Designing a minibinder against a YubB ferredoxin-like protein

A tryptophan in a surface loop marks this site, offering both a broad ring and a hydrogen-bond donor. It belongs to the target, a YubB ferredoxin-like domain-containing protein from Pontiella desulfatans. Every structure and outcome here is a model's prediction, with nothing measured at the bench.

Target sequence: MPNHCNNEVTLHCRTEEIALRIKAHLAGKESLFDFTSLLPTPEELLESTDDPEVNARRIAQYGHDGWYDWRVANWGTKWNSYDCTLDDSNIRNGRLNYCFLTAWCPPEGICRKLKEYITAHALDIDVSWFYYEPMNGIRGHLEQEVGHGESRNQNA

Starting binder, 71 residues: LELLRRFKANDPEFYQRLMGHYEQVKAQNPGLTMSEAYKRAYQALKAEDPEFAEDYKDDYEALVAEARRHQ

Modelled complex:
């Protein structure tokens, strides 16, 4: 069983309307904080094959021939968020608090994609992303200058 | 192999158990390719601890694929 990394993501949105918008965008088929909503795995990589010509084409097109290597490179972890809960009891003040698990380590690539989405849509959201993996004693924040920027403690 | 570095950092138990079998396989069969040696190492791990091996099946399959690309 892979080590479970705890993630606590707090979104401080300027308005309730912004919070409702990002909440709806993040919700997907598998989770309230669905990594697929931010960066979908190419569908053909979800099914493995032994055909070397297909695998060579996938590497040329995607940089990878399967979902696993693609997700590690692009999400920072192999699995989508699991055991996700959302506390939106303070959404009228623009607050959303997500808690979920990832395999081994925090999903650095997804954090980057969230920040890119926020910037691309000019959303006024401050992101606070804390992670804690107790088996290896790894903890820290995935932050640039918005929440804090000096402490990043992660494996990847 | 890049995945080995990730396994060692993120899940040292899986890394140590798989590599222990891998080194034994390579010592007894020095002509095997990396991918074939990892396959035998995983089968030994599966025989030893089938539930543990099942938890890491995807990680093992990804490692074999990386090994093929480098051999």
């Amino acid at each position: 069983m892979p080590n479970h990394c705890n993630n606590e993501v707090t979104l401080h949105c300027r308005t309730e309307e912004i919070a409702l918008r990002i909440k709806a965008h993040l919700a997907g088929k598998e989770s309230l904080f669905d990594f697929t909503s931010l960066l979908p795995t190419p569908e053909e990589l979800l099914e493995s094959t032994d055909d070397p010509e297909v695998n060579a084409r996938r590497i040329a097109q995607y940089g990878h021939d399967g979902w696993y290597d693609w997700r590690v490179a692009n999400w920072g972890t192999k699995w989508n968020s699991y055991d996700c809960t959302l506390d939106d009891s303070n959404i009228r003040n623009g607050r959303l608090n997500y808690c979920f698990l990832t395999a081994w380590c925090p999903p650095e690539g997804i954090c980057r994609k969230l920040k890119e989405y926020i910037t691309a849509h000019a959303l006024d959201i401050d992101v606070s992303w804390f992670y804690y993996e107790p088996m290896n004693g790894i903890r820290g924040h995935l932050e640039q200058e918005v929440g804090h920027g000096e402490s990043r403690n992660q494996n990847a | 192999l890049e995945l080995l570095r990730r396994f060692k950092a993120n899940d040292p138990e899986f890394y140590q158990r798989l590599m222990g079998h891998y080194e034994q396989v390579k010592a007894q069969n020095p002509g095997l390719t990396m991918s074939e040696a990892y396959k035998r190492a995983y089968q030994a791990l599966k025989a030893e601890d089938p539930e543990f091996a099942e938890d890491y099946k995807d990680d093992y399959e990804a490692l074999v694929a990386e090994a093929r690309r480098h051999q």

Each step makes substitutions in the reference, the best binder so far, and is compared with it.

Q: What happens with P12F, in helix 2, and D59E, in helix 4?

A: Predicted binding is much weaker, and the binder has no reliable placement. Its Asp59 had hydrogen-bonded to target Tyr68 and formed a salt bridge with Lys78, while Pro12 only grazed target Asn136. Glutamate keeps the charge but may overreach, though the bulky phenylalanine could also be responsible.

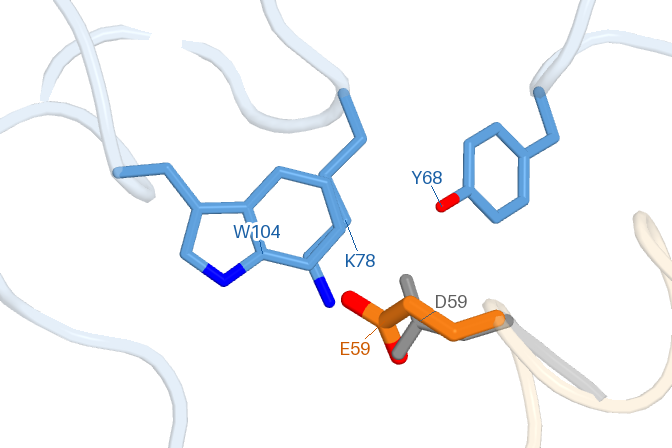
D59E overlaid on the reference pose near Tyr68, Lys78 and Trp104, with the old side chain gray, the new one orange and target residues blue. Only one of the repeated predictions is pictured each time, with dashes for its possible hydrogen bonds; a bond that most other predictions lack is treated as absent in the text.

Q: How does the binder fare with Q16E and D55E?

A: Predicted binding is stronger, and this becomes the reference. In helix 4, Glu55 keeps aspartate's packing and hydrogen bond to the backbone of target Met1; position 16, in helix 2, makes no lasting contact. Binder Ala9 and Asn10 gain backbone hydrogen bonds to target Asn3, and Asp11 meets target Pro2, suggesting a slightly shifted fit.

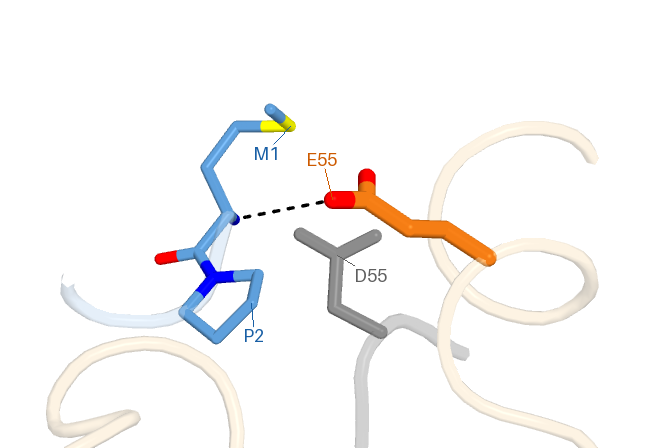
D55E beside target Met1 and Pro2.

Q: What about A62R and R69K, both in helix 4?

A: They leave predicted binding far weaker and the pose uncertain. Binder Ala62 lay against target Tyr68, and binder Arg69 paired with target Asp65 and Asp69. Arginine may crowd the ring, or lysine may span the acids less well.

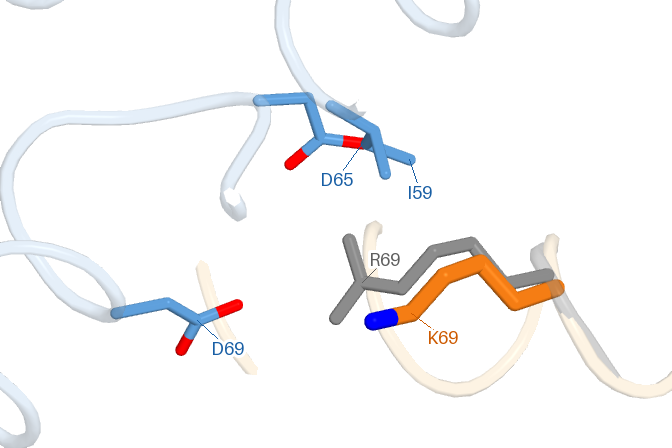
R69K overlaid on the reference pose near target Ile59, Asp65 and Asp69.

Q: What follows from A62Q and R68P in the same helix?

A: Much weaker predicted binding, without a dependable pose. Proline removes the charge that binder Arg68 offered target Asp50 and tends to disrupt helices, so glutamine's effect beside target Tyr68 cannot be separated out.

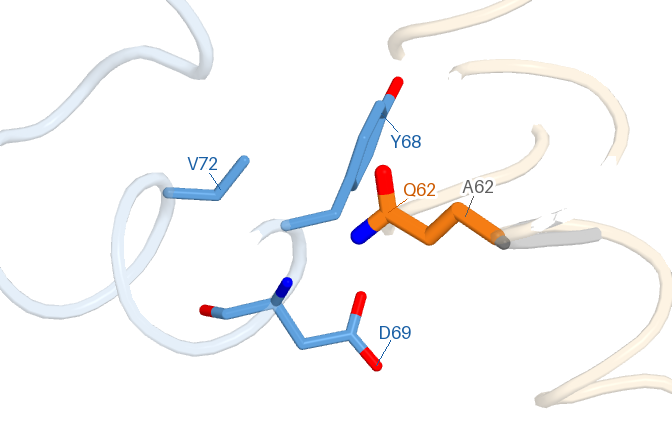
A62Q overlaid on the reference pose near target Tyr68, Asp69 and Val72.

Q: And A62P with R68K?

A: Again predicted binding is far weaker, with no settled placement. Lysine keeps a positive charge for target Asp50, but proline may distort helix 4 just where it rests on target Tyr68.

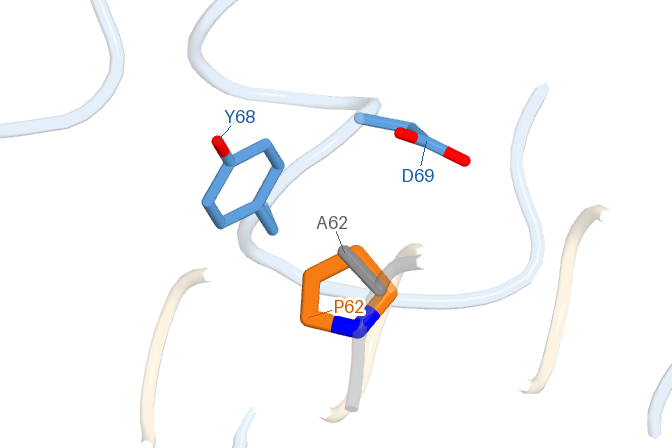
A62P overlaid on the reference pose near target Tyr68 and Asp69.

Q: What do E55M and R69H do?

A: Predicted binding is weaker. Binder Met55 still touches target Met1 but cannot reproduce the hydrogen bond. Binder His69, shorter and mostly neutral, loses the salt bridges to target Asp65 and Asp69 and only brushes Ile59. Both losses plausibly matter.

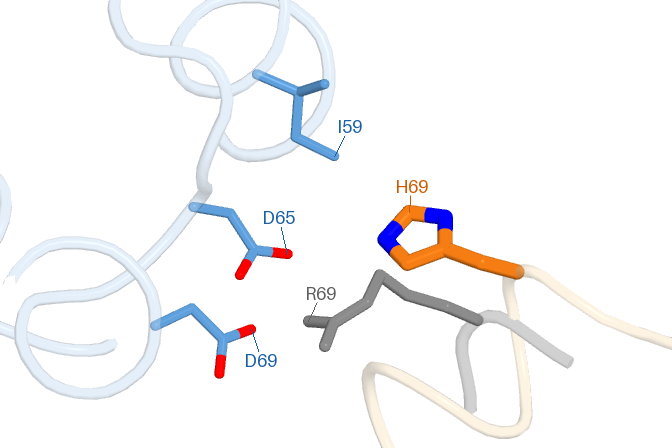
R69H near target Ile59, Asp65 and Asp69.

Q: How do E55L and D59M compare?

A: The model predicts much weaker binding and cannot place the binder confidently. These hydrophobic side chains replace acids that bonded to target Met1, Tyr68 and Lys78, and greasy contact probably cannot compensate.

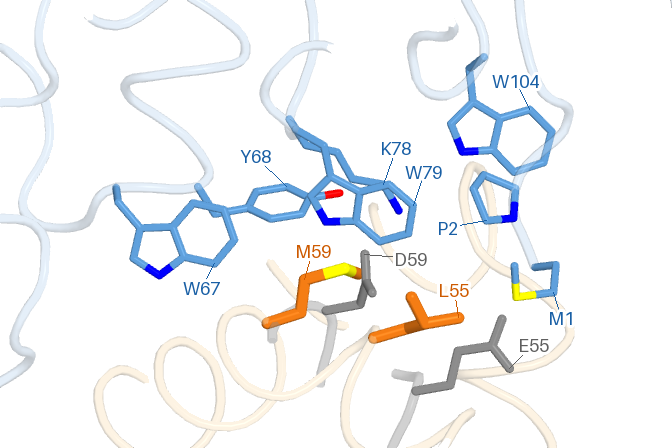
E55L and D59M near target Met1, Tyr68, Lys78 and Trp104.

Q: What comes of N10K, in helix 1, with D58S, in helix 4?

A: Predicted binding becomes far weaker, with no trustworthy pose. Binder Asn10 had lain on target Trp104, its backbone bonded to Asn3, while Asp58 rested on target Trp67. Lysine may fit poorly, or serine may be too short.

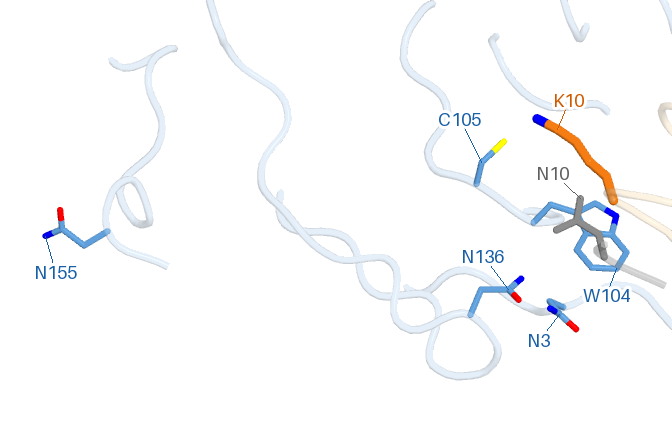
N10K near target Asn3, Trp104 and Asn136.

Q: What is the effect of R5H and R68L?

A: Binding is predicted to be much weaker, and the pose is unresolved. Binder Arg5, in helix 1, had no persistent target contact, so losing the salt bridge from Arg68 to target Asp50 is the likelier cause.

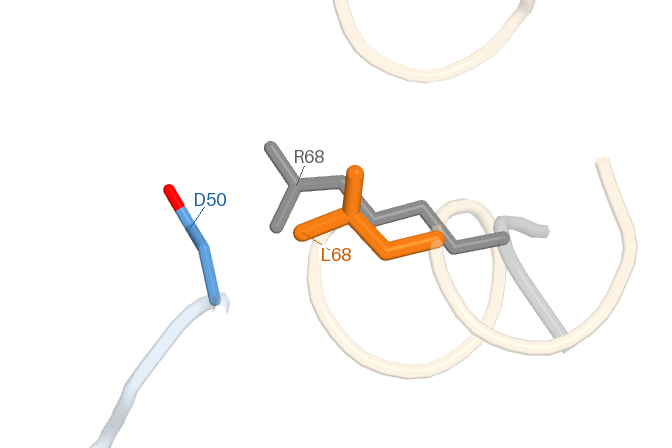
R68L beside target Asp50.

Q: Where do N10H and D59Q lead?

A: To far weaker predicted binding and an uncertain placement. Glutamine can hydrogen-bond but lacks the charge for target Lys78, and histidine brings a ring to the spot beside target Trp104. Either could upset the fit.

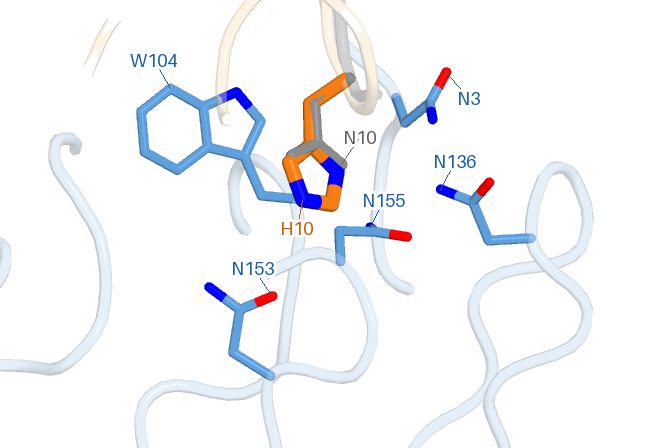
N10H overlaid on the reference pose near target Asn3, Trp104 and Asn136.

Q: What happens with F7M and D58E?

A: Predicted binding is much weaker, and no clear pose emerges. Binder Phe7, in helix 1, lightly touched target Tyr68 and Trp104, and Asp58 lay against Trp67. Those contacts do little to explain so large a loss.

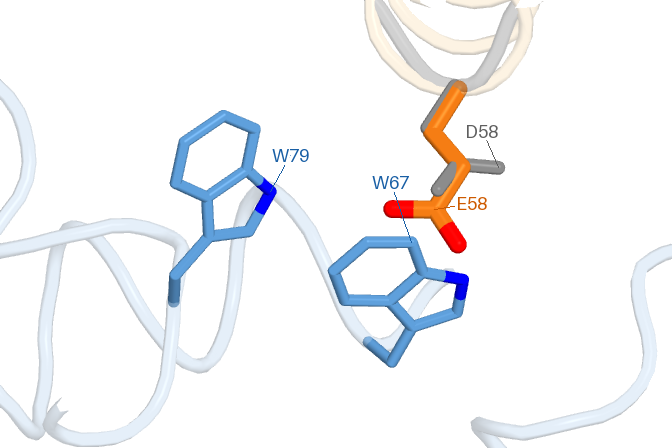
D58E overlaid on the reference pose near target Trp67 and Trp79.

Q: How about N10E with D11H, in the adjoining loop?

A: This pair gives far weaker predicted binding and no reliable pose. Binder Asp11 had touched target Pro2 and accepted a hydrogen bond from Trp104. Histidine is probably a poorer acceptor here, while Glu10 puts a new charge beside the same ring.

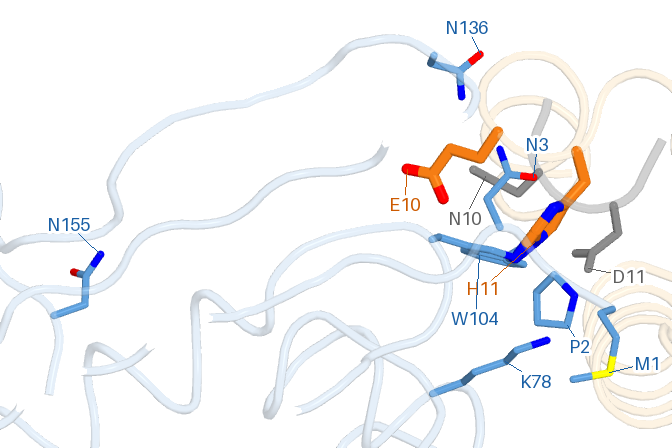
N10E and D11H near target Pro2, Asn3 and Trp104.

Q: What do A9R, in helix 1, and A65R, in helix 4, bring?

A: Stronger predicted binding, so both enter the reference. Binder Arg65 forms a salt bridge with target Asp65, where alanine had no steady partner. Arg9 loses the backbone bond to target Asn3 and only skims Asn3 and Asn136. The added charge pair is the likelier benefit.

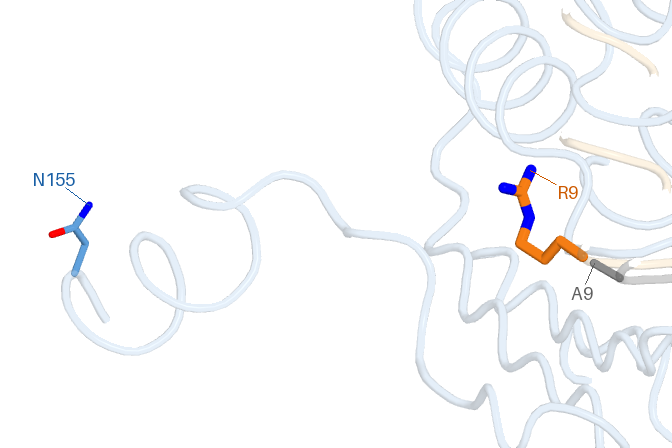
A9R beside target Asn155.

Q: What changes with F14W and H21Y, both in helix 2?

A: Predicted binding is stronger, and the reference takes both. Neither position holds a steady target contact before or after. Binder Asp58, however, now packs against target Tyr68 and hydrogen-bonds to Trp79, while Asp11 leaves target Pro2. The larger rings may act indirectly, by adjusting how the binder's helices sit.

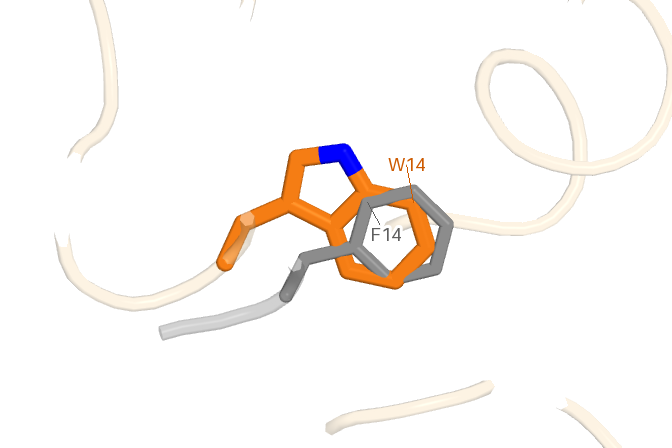
F14W, with no target residue close enough to be drawn.

Q: How do Y56N and A62L, in helix 4, turn out?

A: Predicted binding is far weaker. Binder Tyr56 had covered target Met1 and Pro2 and bonded to the Met1 backbone; the smaller asparagine scarcely reaches Met1. Leu62 still contacts target Tyr68. Binder Arg9 and Asn10 gain backbone bonds, but Leu3 leaves target Tyr68, Phe7 leaves Trp104, and Asp11 loses its hydrogen bond there, suggesting the binder has shifted.

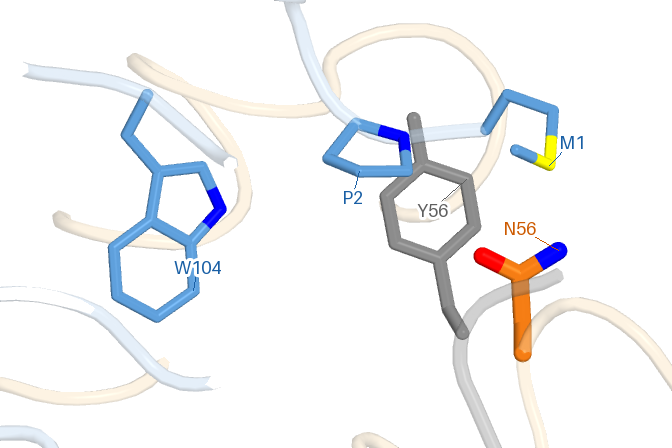
Y56N near target Met1, Pro2 and Trp104.

Q: What results from D11L and D59M?

A: Much weaker predicted binding, with the placement in doubt. Both binder aspartates had lain against target Trp104, but they also supplied polar bonds, Asp11 to Trp104 and Asp59 to Tyr68 and Lys78. Leucine and methionine cannot replace those.

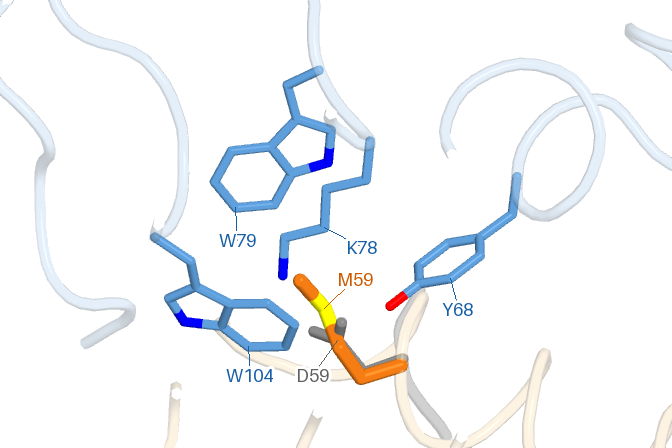
D59M overlaid on the reference pose near target Tyr68, Lys78 and Trp104.

Q: And what of N10K with D11E?

A: Predicted binding is much weaker. Binder Lys10 still lies on target Trp104 but loses the backbone bonds to Asn3 and Asn136. Glu11 keeps the Trp104 hydrogen bond and reaches target Pro2, and binder Arg65 gains a bond to target Asn55. The longer side chains may displace the binder's backbone.

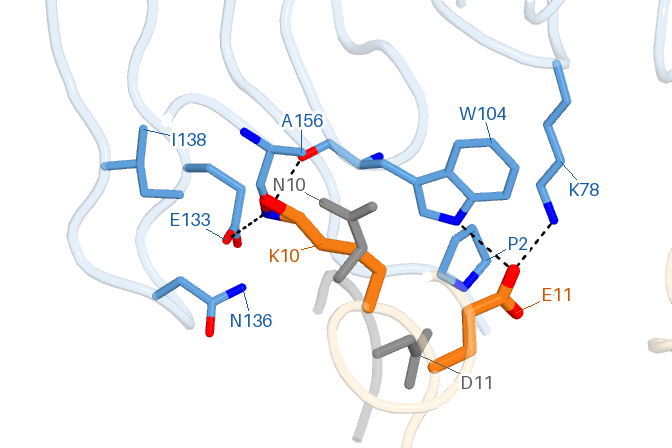
N10K and D11E near target Pro2, Trp104 and Asn136.

The best design overall comes from step 14 and carries A9R, F14W, Q16E, H21Y, D55E and A65R. Its modelled interface is confident, and its predicted binding is far stronger than the starting binder's.

Final binder: LELLRRFKRNDPEWYERLMGYYEQVKAQNPGLTMSEAYKRAYQALKAEDPEFAEEYKDDYEALVREARRHQ

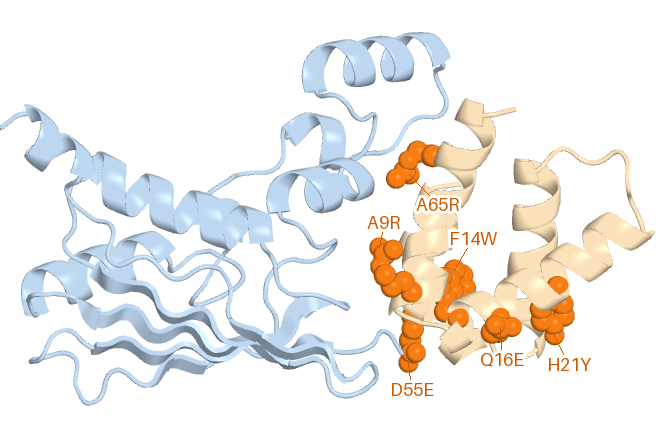
The final complex, with the target pale blue, the binder pale orange and side chains that differ from the start as orange spheres.

What does this target want? Because substitutions came in pairs, each preference is an inference. Around target Trp104, Tyr68 and Lys78, the predictions favor short polar binder side chains: Asn10, whose backbone bonds to target Asn3 and Asn136, and the acids Asp11 and Asp59, with Asp58 reaching target Trp67 and Trp79. Binder Leu3 and a small Ala62 rest on target Tyr68, Phe7 on Trp104, and Arg6 on Val72.

At target Met1, the predictions favor side chains that both pack and hydrogen-bond, as binder Glu55 and Tyr56 do. Toward target Asp50, Asp65 and Asp69, they favor arginines at binder positions 65, 68 and 69. They disfavor hydrophobic replacements for the interface's charged residues, proline in helix 4, and larger side chains at binder positions 10, 11, 58, 59 and 62, even where the charge is preserved.